Scientist: The target is human RPUSD3, a mitochondrial mRNA pseudouridine synthase: LGVRPVPEDAGFGTEARHQRQPRGSCQRSGPLGDQPFAGLLPKNLSREELVDALRAAVVDRKGPLVTLNKPQGLPVTGKPGELTLFSVLPELSQSLGLREQELQVVRASGKESSGLVLLSSCPQTASRLQKYFTHARRAQRPTATYCAVTDGIPAASEGKIQAALKLEHIDGVNLTVPVKAPSRKDILEGVKKTLSHFRVVATGSGCALVQLQPLTVFSSQLQVHMVLQLCPVLGDHMYSARVGTVLGQRFLLPAENNKPQRQVLDEALLRRLHLTPSQAAQLPLHLHLHRLLLPGTRARDTPVELLAPLPPYFSRTLQCLGLRLQ

The starting binder is a nanobody: EVQLVESGGGLVKPGGSLRLSCAASIFMFSRYAAAWFRQAPGKEREFVSAISWTGDTPYARSVKGRFTISRDNAKNSLYLQMNSLRAEDTAVYYCAAEDGLDEFYQAHEYDYWGQGTLVTVSS

Backbone model:
């Protein structure tokens, strides 16, 4: 990956106009040595192993900027003592040959997603980029593009998803809940309007490869936005149960009655993915921060595009379903 | 409509302690992420610490072990206890808040900020 000029259509970029491809097939999951979820972090990762994994996850270094392809499931921040990206930044900095300068996180995908993390060893560069991202967000100009695989195909090939969301603590779990027609009291109590753009890049086997661009910031908004489209993200074990099916028709179930459950995929999809029901219950979330737009170094420079490769499990899923990003 | 007001800054000797407060005029402060940032003279604003609505408390490496963030949701207040102060802690300290954040250390995600309170550490 490297720096390249961004086309005039900076929203979804040229990746979204991929050529048609023949239906792909994937190899059957083997026993012990042929894991369908390659590229995930080990469960019992030591601090040293995390630093090594993050060093290997560097996809670009330019001046003070370090770009990582964050593995799915790694928290950025957390409780004291918890192993997080934030907690190992000094060790990562040293392993990259940077002196006592402290790397700081400028932009990151969240815990449940994979993909781009932008770090800086220079405070001035970090501040410039933070101002750029603030300005872009306030102008509703997208800078981040996620890729997702969805169970279900959105009715429109592209569009906007607008939803009022709130945070709720339900039965010991922190959840994002949509609010229909929020009242003035709801807004005062922390209900926030959210917005994302989506575009369907490819479809196959009842699934879609979707590009998502958040225009707002809210916990789990992209997952909930896709649930509201009746097309939950593959591997979404938090919100997918809110989509029910009766006589082949999908509908929304009330959030309060549908606690997080392991996602259930139909038999045809399981066969297509070469997964048992037990393996499908362990699917990683197929939501990946694939592309970030950055300002050019000088005012006349073209904007810079950062890319993170899809994780191996994500690429395997695309291959099994006959979907292609390019 | 949302206002954040910091207080408790002042002059303190190296090794001393100081406690900053931030009063928030936010109806449901408990649902917000709240954070402290600081800006030293001639330098850029930097993250100090944050507390999520569920209680997660990341700290910048430079302050970990010396500073403690806390909040009192009944009083709509955020606090920063600063111990073992050093000259490099001299800065204007800003309170920030925002609802709905997953990642609460990133300044660009906060829209609500206080005007700041000055902390000077010198002999």
């Amino acid at each position: 990956l490297g720096v390249r000029p961004v086309p005039e259509d900076a929203g979804f970029g040229t990746e979204a106009r991929h050529q048609r491809q023949p239906r792909g097939s994937c190899q059957r999951s083997g026993p012990l040595g042929d894991q369908p979820f390659a590229g995930l972090l080990p469960k019992n990762l030591s601090r040293e192993e995390l630093v090594d994994a993050l060093r290997a996850a560097v996809v670009d270094r330019k001046g003070p900027l370090v770009t990582l392809n964050k593995p799915q499931g790694l928290p950025v921040t957390g409780k004291p003592g918890e192993l997080t990206l934030f907690s190992v930044l000094p060790e990562l900095s040293q392993s990259l040959g940077l002196r006592e300068q402290e790397l700081q996180v400028v932009r990151a995908s969240g815990k449940e997603s994979s993909g781009l993390v932008l770090l800086s060893s220079c405070p001035q560069t970090a501040s410039r980029l933070q101002k750029y991202f603030t300005h872009a967000r306030r102008a509703q100009r997208p800078t981040a593009t996620y890729c997702a695989v969805t169970d279900g195909i959105p009715a429109a090939s592209e569009g906007k998803i607008q939803a009022a969301l709130k945070l709720e603590h339900i039965d010991g779990v922190n959840l994002t809940v949509p609010v229909k027609a929020p009242s003035r009291k709801d807004i005062l109590e922390g209900v926030k309007k959210t917005l994302s753009h989506f575009r369907v890049v490819a479809t196959g086997s009842g699934c879609a490869l979707v590009q998502l661009q958040p225009l707002t910031v809210f916990s789990s908004q992209l997952q909930v936005h896709m649930v509201l489209q009746l097309c939950p993200v593959l591997g979404d074990h938090m919100y997918s149960a809110r989509v029910g099916t009766v006589l082949g028709q999908r509908f929304l179930l009330p959030a309060e009655n549908n606690k997080p459950q392991r996602q259930v995929l139909d038999e045809a999809l399981l066969r297509r993915l070469h997964l048992t029901p037990s393996q499908a219950a362990q699917l990683p979330l197929h939501l990946h921060l694939h592309r970030l737009l950055l300002p050019g170094t000088r005012a006349r420079d073209t904007p810079v595009e950062l890319l993170a490769p899809l994780p191996p499990y994500f690429s395997r899923t695309l291959q099994c379903l006959g979907l292609r990003l390019q | 409509e949302v206002q954040l007001v910091e207080s408790g800054g002042g002059l303190v000797k190296p090794g001393g302690s100081l406690r900053l407060s931030c009063a928030a005029s936010i109806f449901m402060f408990s649902r917000y992420a709240a954070a402290w940032f600081r800006q030293a003279p001639g330098k850029e604003r930097e993250f100090v610490s944050a507390i999520s609505w569920t209680g997660d408390t990341p700290y910048a490496r430079s302050v970990k072990g010396r500073f403690t963030i806390s909040r009192d949701n009944a009083k709509n207040s955020l606090y920063l206890q600063m111990n073992s102060l050093r000259a490099e802690d001299t800065a204007v300290y800003y309170c920030a808040a925002e609802d709905g954040l997953d990642e609460f250390y990133q300044a660009h995600e906060y829209d609500y900020w206080g005007q700041g309170t000055l902390v000077t550490v010198s002999s």

Where does it sit?

Colleague: It spans helices, strands and loops. CDR1 meets target L188 and E189, while CDR2 reaches the target's L167 to H169 strand and its loop around T77. CDR3 stretches from target K192 and S219 across V105 to the helix bearing R137 and R138. Numbering is sequential along each chain, with no antibody scheme. All structures here, and every gain, loss or tie, are computed rather than measured.

Scientist: What does Q106E in CDR3 do?

Colleague: Predicted affinity falls steeply. Binder Q106 hydrogen-bonds to the backbone of target R107 and A108, whereas the glutamate mutant cannot be placed reliably. Glutamate has a similar shape but adds charge and lacks the amide's hydrogen-bond donor, which may suit this stretch of backbone poorly.

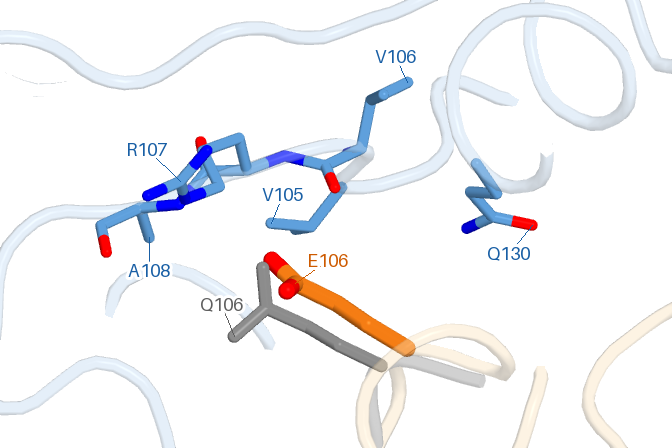
Q106E near target V105, R107 and A108, with the old side chain gray, the new one orange and target residues blue. Here and below, any dashes link polar atoms that lie close in one sampled model; only those that persist from model to model count as bonds in the text.

Scientist: And Q106T?

Colleague: Predicted binding is stronger than for the start, so this becomes the running best. Threonine gives up the glutamine's hydrogen bonds and only grazes target V105, V106 and Q130, while binder Y105 leaves target F86. Those losses don't explain the gain, though a short, neutral side chain may be easier to accommodate.

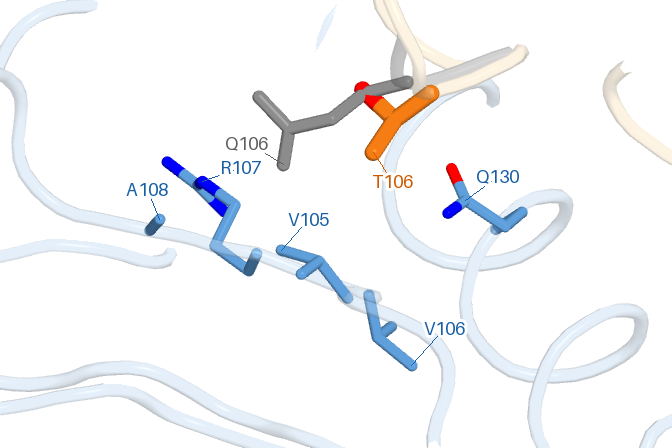
Q106T beside target V105, V106 and Q130.

Scientist: What about Y105M, next door?

Colleague: Predicted affinity is about level, and tyrosine stays. Its ring lies against target V76, T77 and V105; methionine keeps T77 and V105 and trades V76 for F86. This largely nonpolar patch seems to accept a flexible hydrophobic chain as readily as a ring.

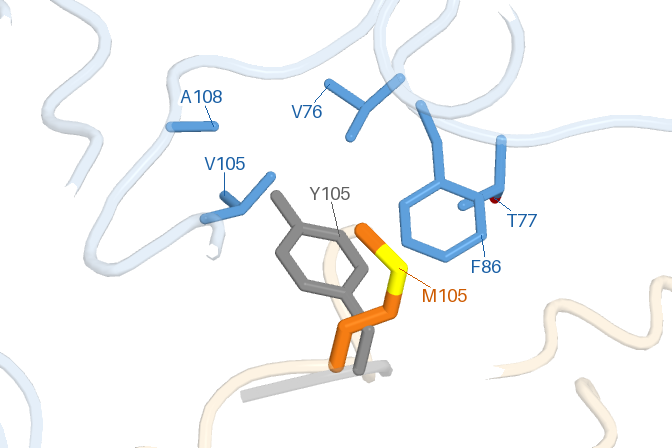
Y105M among target V76, T77, F86 and V105.

Scientist: How does D99W, also in CDR3, fare?

Colleague: The modelled interface is essentially no better or worse, so the substitution is dropped. Aspartate rests against target K192. Tryptophan also covers target L167, E189, G190 and F218 and hydrogen-bonds to the G190 backbone. Meanwhile binder R31 loses its salt bridge to target E168 and its bond to the E189 backbone, which may offset the added packing.

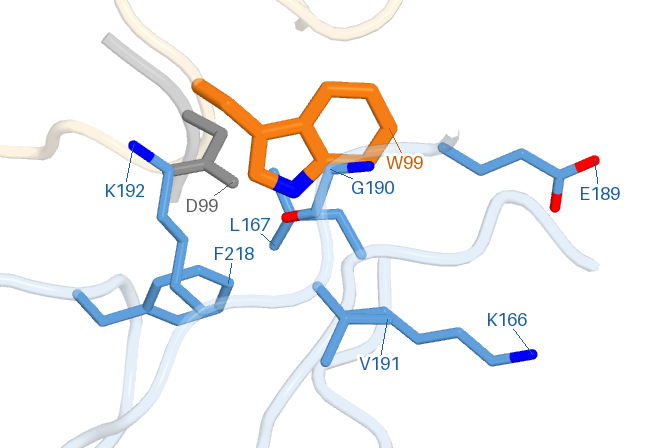
D99W with target L167, E189, G190, K192 and F218.

Scientist: In CDR1, what happens with M28S?

Colleague: Predicted binding hardly changes, and the running best stands. Methionine leans on target E189, while serine just brushes L188 and E189. With other contacts both gained and lost, the long side chain appears dispensable.

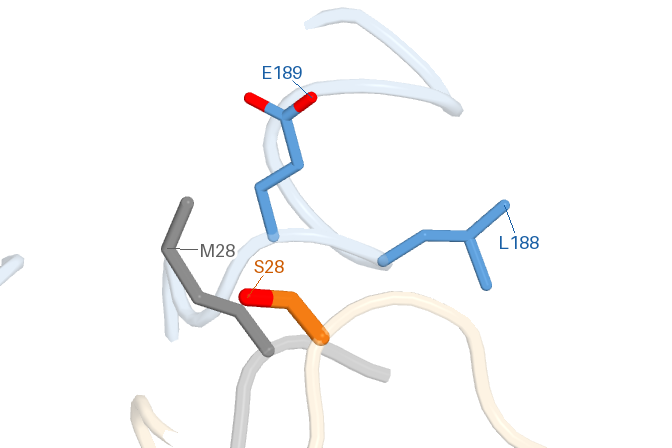
M28S next to target L188 and E189.

Scientist: And M28T?

Colleague: The modelled interface improves, making M28T/Q106T the running best. Threonine keeps methionine's contact with target E189 and adds hydrogen bonds to the L188 and E189 backbone. Serine has a hydroxyl too, so threonine's methyl group may be what helps seat it against this helix. Farther away, binder T106 settles against target V105 and V106, so the benefit need not be wholly local.

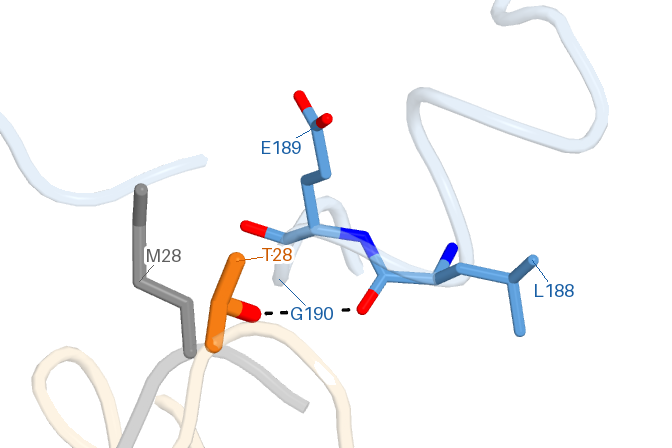
M28T with target L188, E189 and G190.

Scientist: What does G100F do in CDR3?

Colleague: Predicted binding is much weaker, and glycine stays. The glycine's backbone hydrogen-bonds to that of target S219. Phenylalanine instead presses against target L167, G190, K192 and F218, but the nanobody shifts, and binder T28, R31 and E44 lose contacts. The ring apparently fits only by displacing the binder.

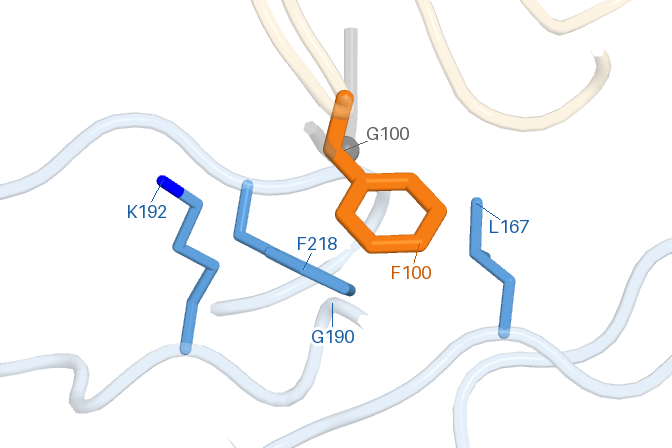
G100F among target L167, G190, K192 and F218.

Scientist: What about P58N in CDR2?

Colleague: It makes little difference to predicted affinity and isn't carried forward. Like proline, asparagine touches target T77, and it adds a hydrogen bond to the G78 backbone. Binder T28 and Y105 lose packing against target E189 and F86, respectively, perhaps cancelling that gain.

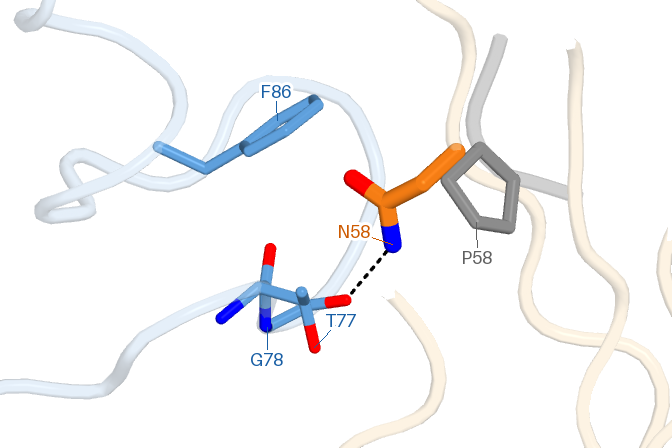
P58N near target T77, G78 and F86.

Scientist: And P58H?

Colleague: Predicted affinity rises, and the running best becomes M28T/P58H/Q106T. Histidine also keeps the contact with target T77 and bonds to the G78 backbone. Since asparagine does the same, that bond alone is unlikely to explain the result. Here binder D56 also gains a salt bridge to target K79, so the ring may position CDR2 better along this loop.

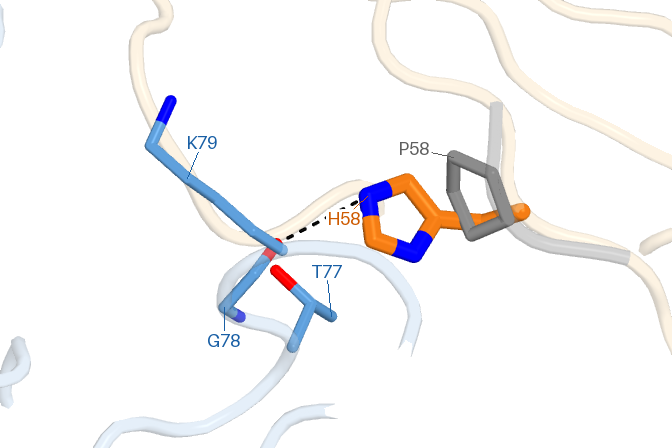
P58H alongside target T77, G78 and K79.

Scientist: Back in CDR3, how does D99S compare?

Colleague: It roughly ties with the running best in predicted binding and is set aside. Aspartate now touches target G190 and K192. Serine stays against G190 and hydrogen-bonds to its backbone, while its own backbone bonds to K192. Elsewhere, binder H58 trades target T77 for F86. The extra hydrogen bonds bring no evident net benefit.

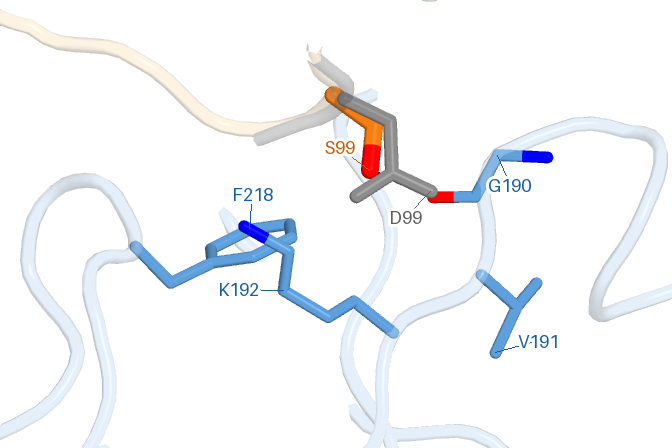
D99S beside target G190, V191 and K192.

Scientist: What happens with G100Y?

Colleague: The modelled interface deteriorates severely, so glycine is kept. With glycine, the backbone pairs with target S219; with tyrosine, there is no dependable arrangement to inspect. Together with the phenylalanine mutant, this suggests that the position lacks room for a ring or needs glycine's backbone freedom.

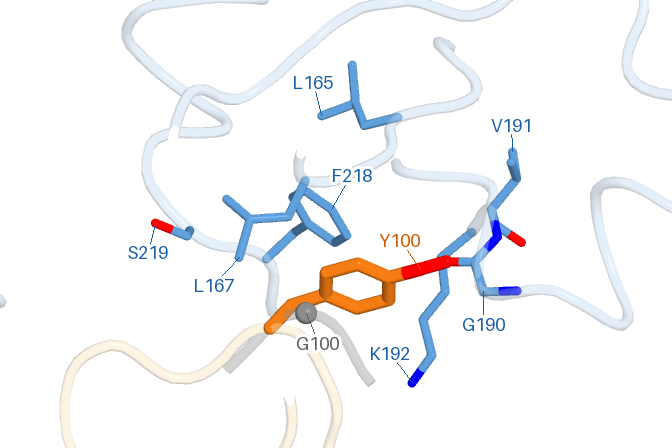
G100Y with target L167, K192, F218 and S219.

Scientist: And D99A?

Colleague: Predicted binding is stronger, and the substitution joins the running best. Alanine keeps the aspartate's contact with target G190 but leaves K192, while binder I26 and Y32 come to rest on target L188 and G190, respectively. Losing the charge seems insufficient, because serine and tryptophan lose it too. A side chain that is both small and nonpolar may let CDR1 settle closer.

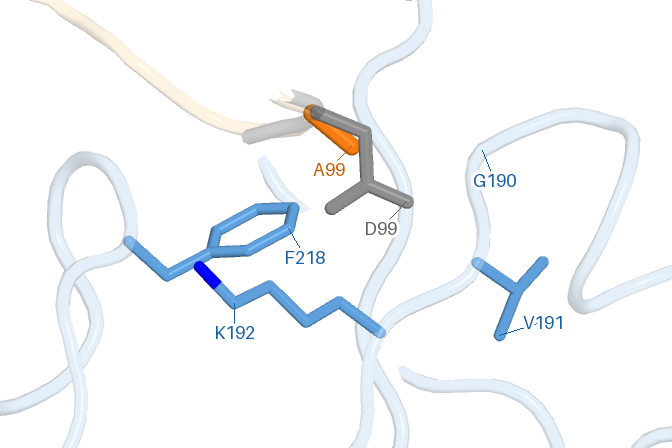
D99A near target G190, K192 and F218.

Scientist: What does the charge reversal D111K do, further along CDR3?

Colleague: Predicted affinity falls, so aspartate remains. It forms salt bridges with target R137 and R138, whereas lysine finds no lasting partner. The likely cost is the loss of that pairing, plus a positive charge near the arginines.

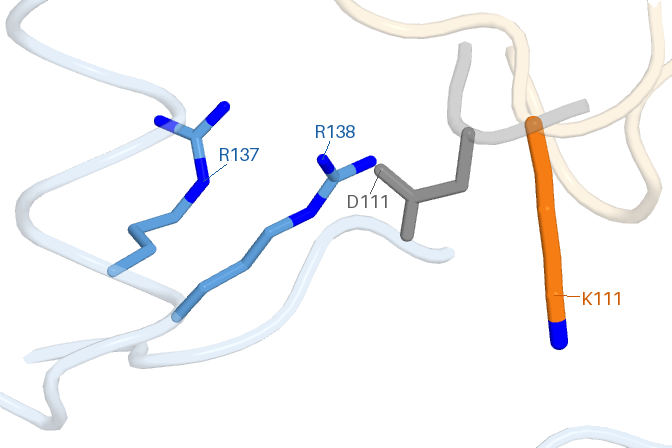
D111K with target R137 and R138.

Scientist: How does Y105M behave on the present running best?

Colleague: Again predicted binding is about the same, and tyrosine is retained. Here the ring touches target T77, F86 and V105, and methionine keeps T77 and F86. Binder F104 gains contact with target T77, while binder T106 loses target V105. A tie in both backgrounds suggests the ring isn't essential.

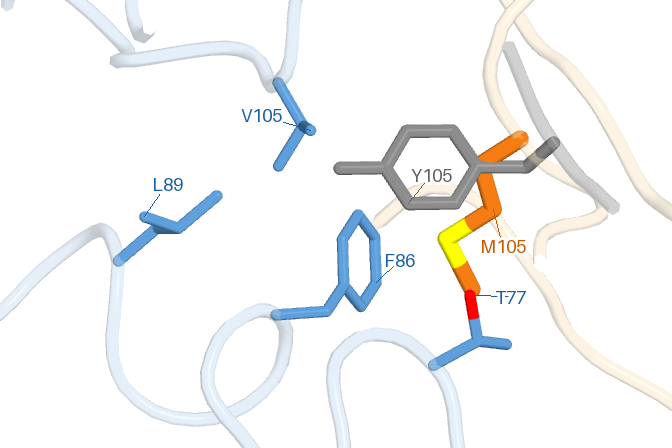
Y105M near target T77, F86, L89 and V105.

Scientist: Which design is best overall?

Colleague: M28T/P58H/D99A/Q106T, with a confidently modelled interface and far stronger predicted binding than the start: EVQLVESGGGLVKPGGSLRLSCAASIFTFSRYAAAWFRQAPGKEREFVSAISWTGDTHYARSVKGRFTISRDNAKNSLYLQMNSLRAEDTAVYYCAAEAGLDEFYTAHEYDYWGQGTLVTVSS

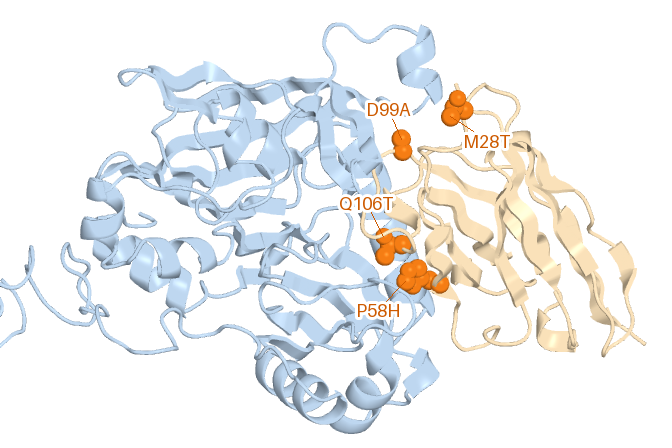
The whole final complex, with the target pale blue, the binder pale orange and the side chains of M28T/P58H/D99A/Q106T as orange spheres.

Scientist: So what does this target want from a binder?

Colleague: The predictions favor compact residues at several CDR3 positions: alanine at 99 against target G190, glycine at 100 pairing with the target's S219 backbone, and threonine at 106 beside target V105. They also favor threonine at 28 against target E189, histidine at 58 along target T77 and G78, and an acidic residue at 111 facing target R137 and R138. Binder position 105 takes either tyrosine or methionine.

The modelled interface also rests on binder W53 lying across target L167 to H169, H108 against target Q130 and F133, and salt bridges from binder D56 and E98 to target K79 and K192, though no mutant tests those positions. The predictions argue against aromatic rings at 100, glutamate at 106 and lysine at 111, and against assuming that added contacts help without checking what they displace.